# Fitting a helical minibinder to a bacterial phosphatase

How does a small protein grip a surface where charged side chains, exposed backbone and greasy patches lie side by side? Covering a greasy patch sheds water profitably, but burying a polar group is costly unless it finds a new partner. That is the problem posed by this site on a bacterial protein-tyrosine-phosphatase.

Target sequence: MTSPVHPERRITSQHPFKVTFVCLGNICRSPTAEGVFQHLVNERGLQAYFMIDSAGTSAYHIGEPANSRSREVAEDHGIRLLSKASRFERRDLEEYDLIVAMDRENLVQIRALDHQSSSASKIRLLREFDPVPENGEVPDPYYGGMEGFENVFRIVKRSCEALLDHLEPHVDKSDHDTGSHQQTDSVVARKSG

Starting two-helix binder: HLSPKEKERRKELKKAKMSAHKIRQVFYKLIAEGIISDPEDIKKAEEIIATLKEAGKIIRKLM

This is the structural model for those sequences.
Amino acid sequence: MTSPVHPERRITSQHPFKVTFVCLGNICRSPTAEGVFQHLVNERGLQAYFMIDSAGTSAYHIGEPANSRSREVAEDHGIRLLSKASRFERRDLEEYDLIVAMDRENLVQIRALDHQSSSASKIRLLREFDPVPENGEVPDPYYGGMEGFENVFRIVKRSCEALLDHLEPHVDKSDHDTGSHQQTDSVVARKSG
Amino acid sequence: HLSPKEKERRKELKKAKMSAHKIRQVFYKLIAEGIISDPEDIKKAEEIIATLKEAGKIIRKLM
Repeated sequence: MTSPVHPERRITSQHPFKVTFVCLGNICRSPTAEGVFQHLVNERGLQAYFMIDSAGTSAYHIGEPANSRSREVAEDHGIRLLSKASRFERRDLEEYDLIVAMDRENLVQIRALDHQSSSASKIRLLREFDPVPENGEVPDPYYGGMEGFENVFRIVKRSCEALLDHLEPHVDKSDHDTGSHQQTDSVVARKSG
Repeated sequence: HLSPKEKERRKELKKAKMSAHKIRQVFYKLIAEGIISDPEDIKKAEEIIATLKEAGKIIRKLM
């Protein structure tokens, strides 16, 4: 059973939902999650409602593109990983509506920055949304070779699909319609008349 | 603890970050709808998207 996601506010094009995915180095797991989630958002036409990033708990890889094996697996599924590694910082605790860790060590490191535990509800493990959670972590693909990277992709895609399923009902598309001087009422009148 | 001038700078940086996001999402939509369909144009659009994403990261660090 997946934990529900309850945004504190409506998701609108003026106030998009901000999510970041966090792993250790920001070159394998979290770039895959960022790219997959962006792809799913694009497939559903929800681009205006989500700001999607990723980061690492370490500074070691800052500036690097996603790992070549992660990129290869994603590209086999039509997804380009466009990220450059960055470090998750204390200021990000207030920036994002949801902070999604890949494993429990990531979770510990993020929570260590939250000195007053004021962001506790927005810091979640990705596999909390996975219908097949196993141990609740996205495994490190280093030891799996290409099969390990493919496994990470599958887990991430499944988990991100469920996450987006939880978030999409909170999207308020009516803001686009009400912000247009081109009246959709004439389109509605066409349907009735 | 921020001065009025520093608060105004933060507002401008937040607007810039939002603008970069909106432009990225327009490109994603144009690709998805097939309006940008030539493989070379898609590649250029993806490079623009990646650049705007990096700009957003720089802006975030300045906030």

Structures and outcomes are computed, not measured: each binding change reflects how a predictive model rates that mutant's interface. Each mutant is compared with the parent sequence, the best design so far. Residues belong to the binder unless marked as the target's.

## 1. p.Met18Asp/p.His21Phe

Problem: In the first helix, Met18 rests on target Pro16 and His21 on target Met51. What do aspartate and phenylalanine do here?

Solution: They bring a predicted gain, and both are kept. Asp18 has no steady partner, while Phe21 spans target Pro16, Phe50 and Met51. The ring plausibly suits this nonpolar patch, though neither mutation is tested alone.

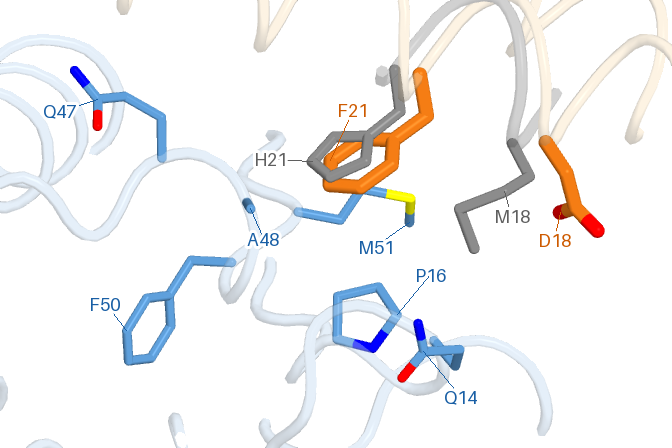
p.Met18Asp/p.His21Phe near target Pro16, Phe50 and Met51, with old side chains gray, new ones orange and target residues blue. Here and below, any dashes link polar atoms that lie close in one sampled model; the text goes by what most predictions agree on, which may be fewer bonds.

## 2. p.Tyr28Thr

Problem: Further along that helix, Tyr28 lies against target Gln38, Asn42 and Gln47. How does threonine compare?

Solution: The calculation disfavors it. Thr28 touches only target Gln47, probably because it is too short to reach the rest.

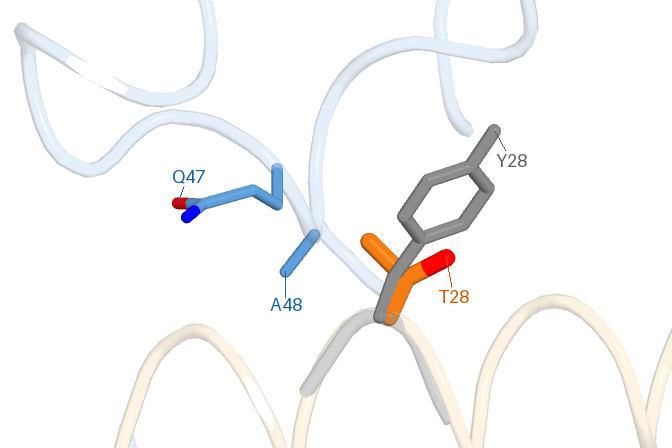
p.Tyr28Thr near target Gln47 and Ala48, with the old binder overlaid on the new pose.

## 3. p.Lys43Trp/p.Glu46Leu

Problem: In the second helix, Lys43 grazes target Arg80, while Glu46 salt-bridges that arginine and touches target Leu82. What if both become hydrophobic?

Solution: A predicted loss follows. Trp43 meets target Arg80 and Leu46 retains target Leu82, but this packing may not repay the missing salt bridge.

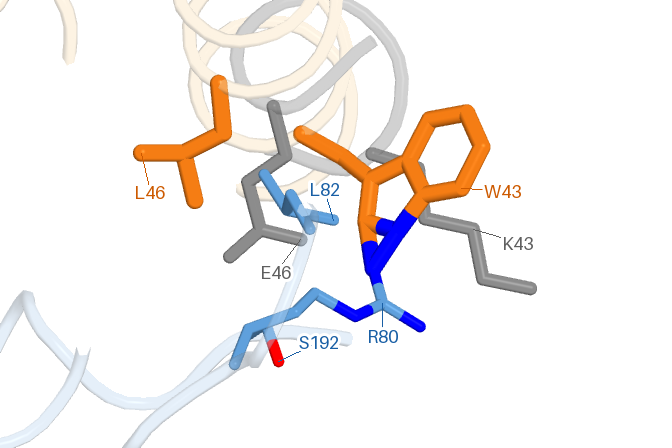
p.Lys43Trp/p.Glu46Leu beside target Arg80 and Leu82.

## 4. p.Ala32Leu/p.Lys53Val

Problem: Ala32 skims target Asn42 and Gln47, and the second helix's Lys53 pairs with target Glu34. How do leucine and valine fare?

Solution: They are disfavored by the calculation. The binder shifts, Leu32 only brushes target Asn42, and Val53 finds no lasting contact. A charge pair seems to be surrendered for little return.

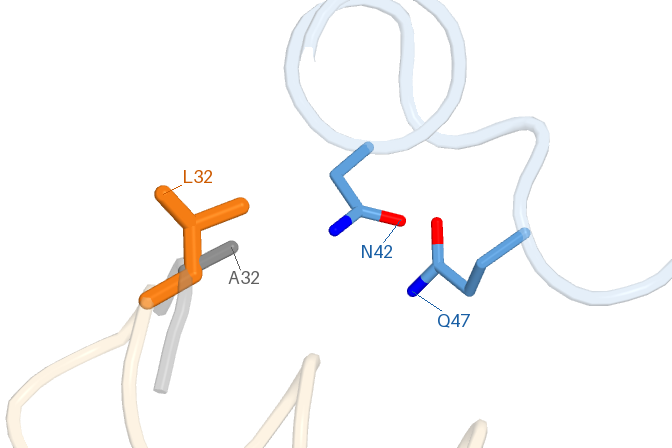
p.Ala32Leu beside target Asn42 and Gln47.

## 5. p.Glu46Lys/p.Lys53Thr

Problem: Glu46 and Lys53 form salt bridges with target Arg80 and Glu34, respectively. What happens with lysine and threonine?

Solution: The predicted loss is large. The binder cannot be placed reliably, so its contacts are unknown. Repulsion between Lys46 and target Arg80 is one possible cause.

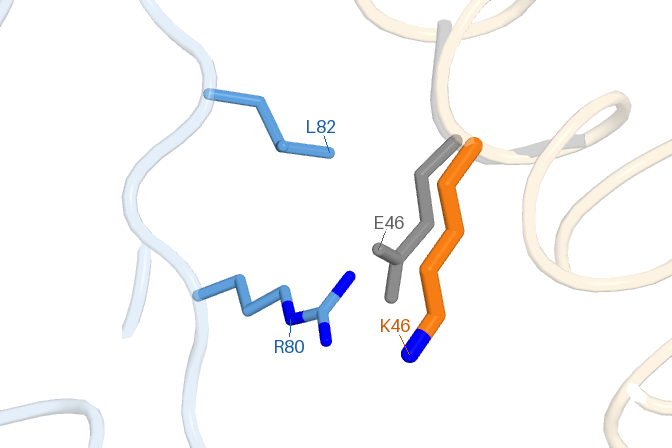
p.Glu46Lys with target Arg80 and Leu82.

## 6. p.Phe21Tyr

Problem: Phe21 covers target Pro16, Phe50 and Met51. Does adding a hydroxyl matter?

Solution: Predicted binding is about unchanged, and phenylalanine stays. In a shifted pose, Tyr21 keeps only target Met51, while Arg24 gains a hydrogen bond to the backbone of target Ile52, perhaps compensating.

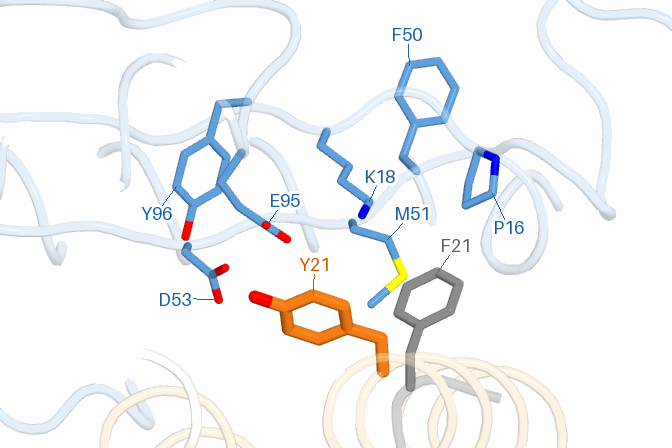
p.Phe21Tyr near target Pro16, Phe50 and Met51.

## 7. p.Lys43Tyr

Problem: Lys43 hardly reaches target Arg80. What does tyrosine change?

Solution: The calculation favors it, and it joins the parent sequence. Tyr43 lies against target Arg80 and makes a backbone hydrogen bond with it, possibly steadying the helix. Lys53 also picks up target Asp53 and the backbone of target Ile52.

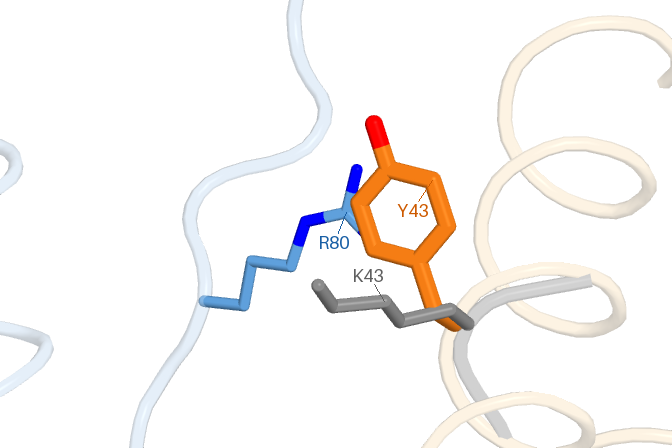
p.Lys43Tyr beside target Arg80.

## 8. p.Glu46Phe/p.Ile49Met

Problem: Glu46 pairs with target Arg80 and, like Ile49, leans on target Leu82. How do phenylalanine and methionine compare?

Solution: They produce a large predicted loss. Phe46 touches both target residues but cannot form a salt bridge, and Met49 scarcely meets the leucine. Lost charge pairing and looser packing could each contribute.

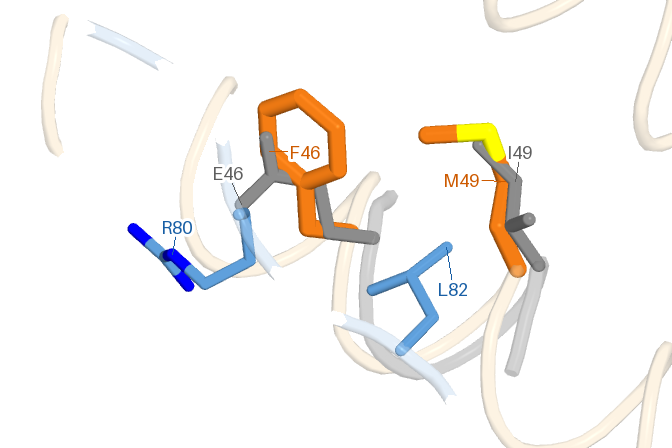
p.Glu46Phe/p.Ile49Met beside target Arg80 and Leu82.

## 9. p.Phe21Trp/p.Tyr28Glu

Problem: Phe21 sits on target Pro16, Phe50 and Met51, and Tyr28 on target Gln38 and Asn42. What follows from a larger ring and an acid?

Solution: The pair is disfavored by the calculation. Trp21 keeps the same partners, while Glu28 touches target Gln38 and Gln47 and hydrogen-bonds to target Asn42. These contacts do not readily explain the result.

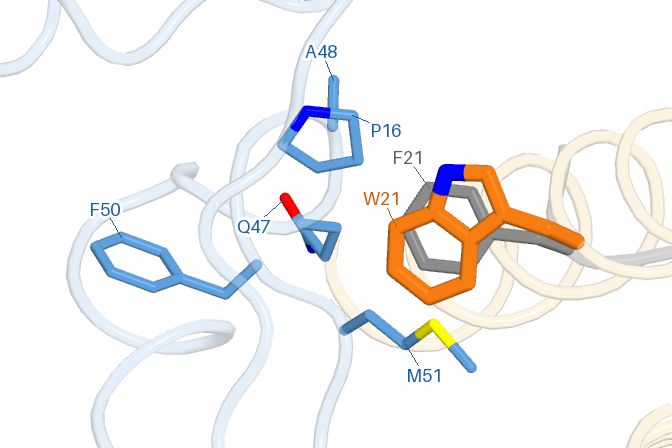
p.Phe21Trp near target Pro16, Phe50 and Met51.

## 10. p.Tyr43Leu

Problem: Tyr43 engages target Arg80 through packing and a backbone hydrogen bond. How does leucine fare?

Solution: It gives a predicted loss. Leu43 preserves the packing, but the hydrogen bond disappears, as does Glu47's salt bridge to the same arginine. Those polar contacts probably matter in this parent sequence.

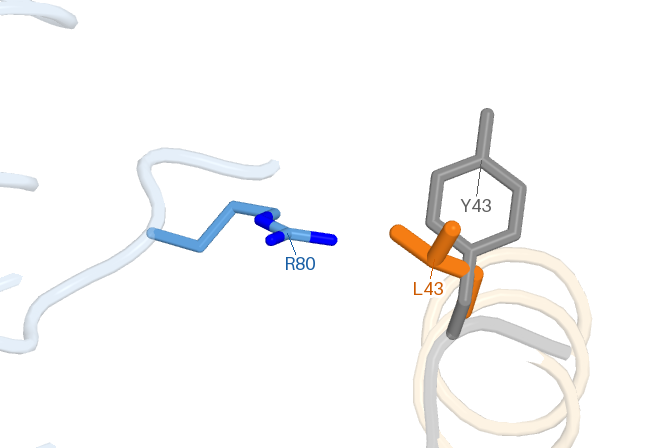
p.Tyr43Leu beside target Arg80.

## 11. p.Tyr28Trp/p.Lys53Met

Problem: Tyr28 contacts target Gln38 and Asn42, while Lys53 bonds with target Glu34, Asp53 and the Ile52 backbone. What do tryptophan and methionine do?

Solution: Together they yield a predicted gain and are carried forward. Trp28 adds target Gln47 and Leu82 to tyrosine's partners, and Met53 settles on target Leu82 and Ser83. Covering that leucine from both helices may outweigh the lost salt bridges.

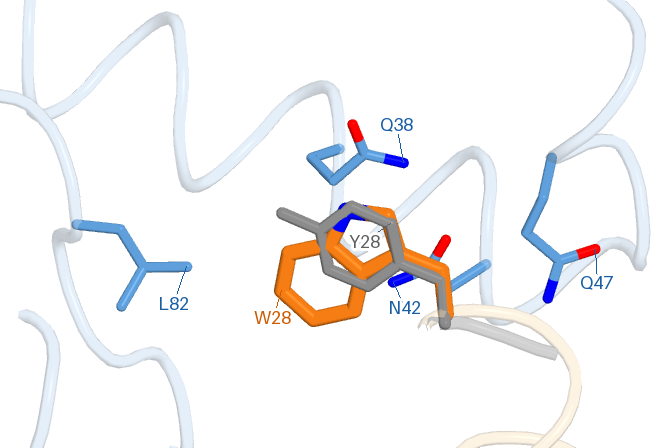
p.Tyr28Trp among target Gln38, Asn42, Gln47 and Leu82.

## 12. p.Trp28Glu/p.Lys61Glu

Problem: Trp28 spans target Gln38, Asn42, Gln47 and Leu82, and Lys61 just brushes target Glu89. What if both become glutamate?

Solution: The prediction is roughly level, so the parent sequence stands. Glu28 touches target Gln38 and hydrogen-bonds to target Asn42, while Glu61 grazes target Arg91. The binder moves, and new contacts, including Asp18's salt bridge to target Lys18, may offset the missing ring.

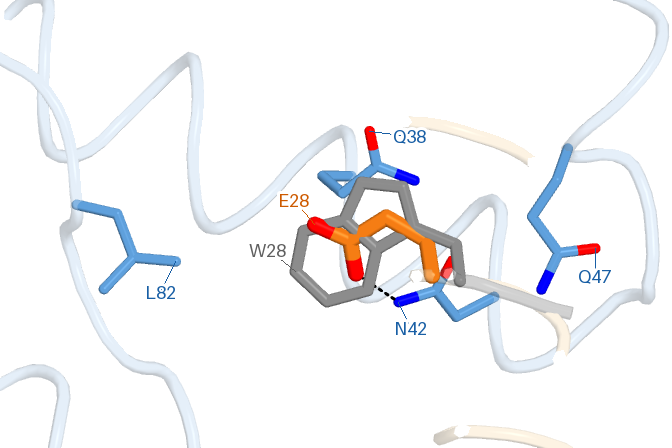
p.Trp28Glu among target Gln38, Asn42, Gln47 and Leu82.

## 13. p.Lys17Arg/p.Tyr43Lys

Problem: Lys17 pairs with target Glu95 but sits near the like-charged target Lys18. Tyr43 packs and hydrogen-bonds with target Arg80. How do arginine and lysine compare?

Solution: The calculation favors the pair, and both are adopted. Lys43 has no steady contact. Arg17 keeps the salt bridge without the close like charge, and Lys14 also reaches target Glu95. Better electrostatics here may outweigh losing tyrosine, though the arginine mutation is never tested alone.

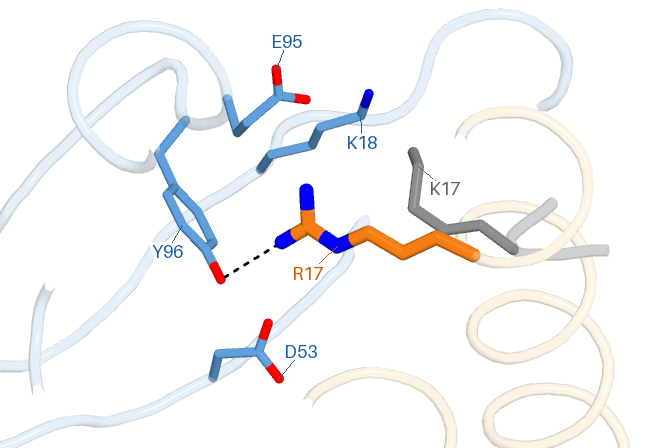
p.Lys17Arg near target Lys18, Asp53, Glu95 and Tyr96.

## 14. p.Trp28Met/p.Met53Lys

Problem: Trp28 covers target Gln38, Asn42 and Leu82, and Met53 meets target Leu82 and Ser83. What happens with methionine and lysine?

Solution: A large predicted loss results. In an altered pose, Met28 only skims target Gln38, and Lys53 pairs with target Glu34 again. That bridge apparently cannot replace the packing around target Leu82.

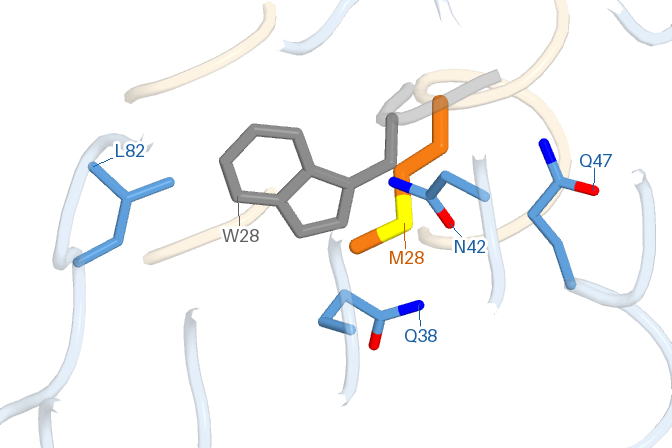
p.Trp28Met among target Gln38, Asn42, Gln47 and Leu82.

## 15. p.Arg17Val

Problem: Arg17 forms a salt bridge with target Glu95. What does valine change?

Solution: It is strongly disfavored by the calculation. Val17 has no stable partner, and Lys14 also lets go of target Glu95. This single mutation suggests that position 17 needs reach and positive charge.

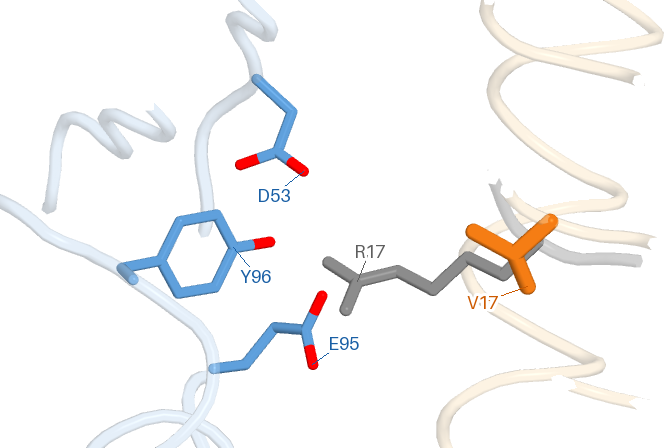
p.Arg17Val near target Asp53, Glu95 and Tyr96.

## 16. p.Gln25Thr/p.Met53Trp

Problem: Gln25 hydrogen-bonds to target Gln38 and the backbone of target Gln47 and Phe50. Met53 rests on target Leu82 and Ser83. How do threonine and tryptophan fare?

Solution: The calculation heavily disfavors them. Thr25 touches target Gln47 and Ala48 but hydrogen-bonds only to the former, and Trp53 lands on target Asp53 as the binder shifts. Threonine may be too short, tryptophan too bulky, or both.

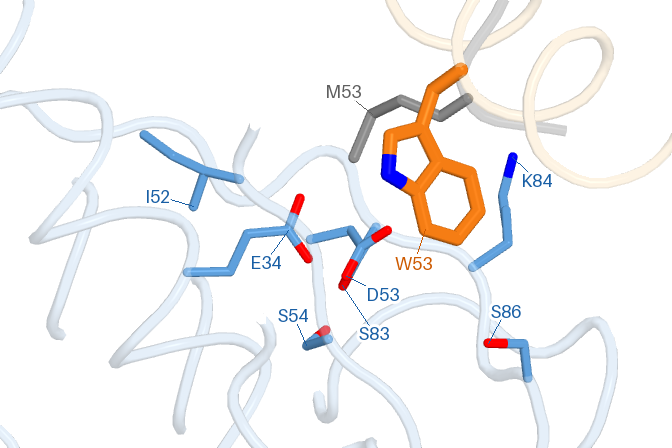
p.Met53Trp near target Glu34, Asp53 and Ser83.

## 17. p.Trp28Leu/p.Glu54Ala

Problem: Trp28 lies across target Gln38, Asn42 and Leu82, and Glu54 against target Lys84. What do leucine and alanine do?

Solution: They cause a steep predicted loss. Leu28 retains only target Gln38, and Ala54 has no lasting contact. Reduced coverage is a likely cause, though the two effects cannot be separated.

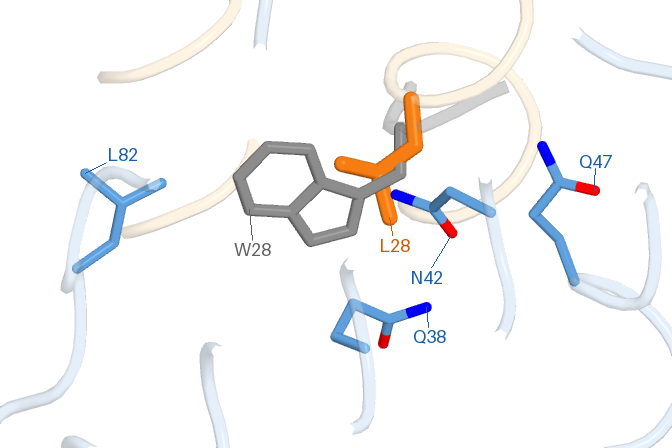
p.Trp28Leu among target Gln38, Asn42, Gln47 and Leu82.

## What this target wants

The best design is mutant 13: HLSPKEKERRKELKKARDSAFKIRQVFWKLIAEGIISDPEDIKKAEEIIATLMEAGKIIRKLM

It carries p.Lys17Arg/p.Met18Asp/p.His21Phe/p.Tyr28Trp/p.Lys53Met, with position 43 back at lysine. Its interface is confidently modelled, and its predicted gain over the start is large.

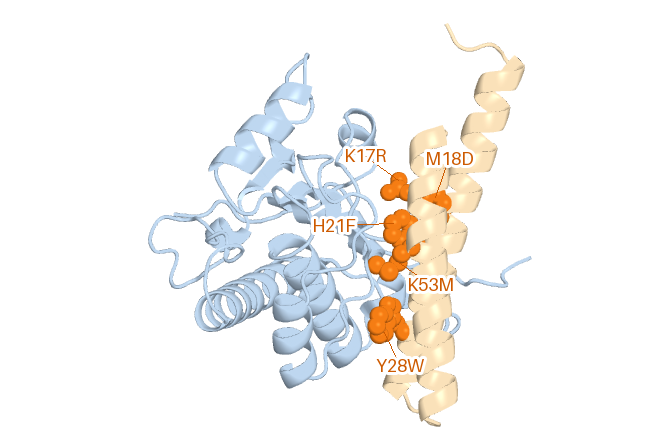
The final complex, with the target pale blue, the binder pale orange and side chains that differ from the start as orange spheres.

The predictions favor nonpolar packing flanked by complementary charges. For packing, they prefer phenylalanine at position 21 against target Met51, with tyrosine tolerated, and tryptophan at 28 together with methionine at 53 around target Leu82. For charge, they prefer arginine at 17 facing target Glu95 and glutamate at 46 facing target Arg80. Glutamine at 25 supplies hydrogen bonds to the target's backbone, while tyrosine at 43 helps in one setting but proves dispensable.

Since many mutations come in pairs, several of these preferences remain inferences. On that footing, the predictions argue against a short nonpolar residue at 17, removing the acid at 46, or placing valine, threonine or tryptophan at 53. They also discourage giving up the ring at 28, which breaks even only in one double mutant with a shifted pose.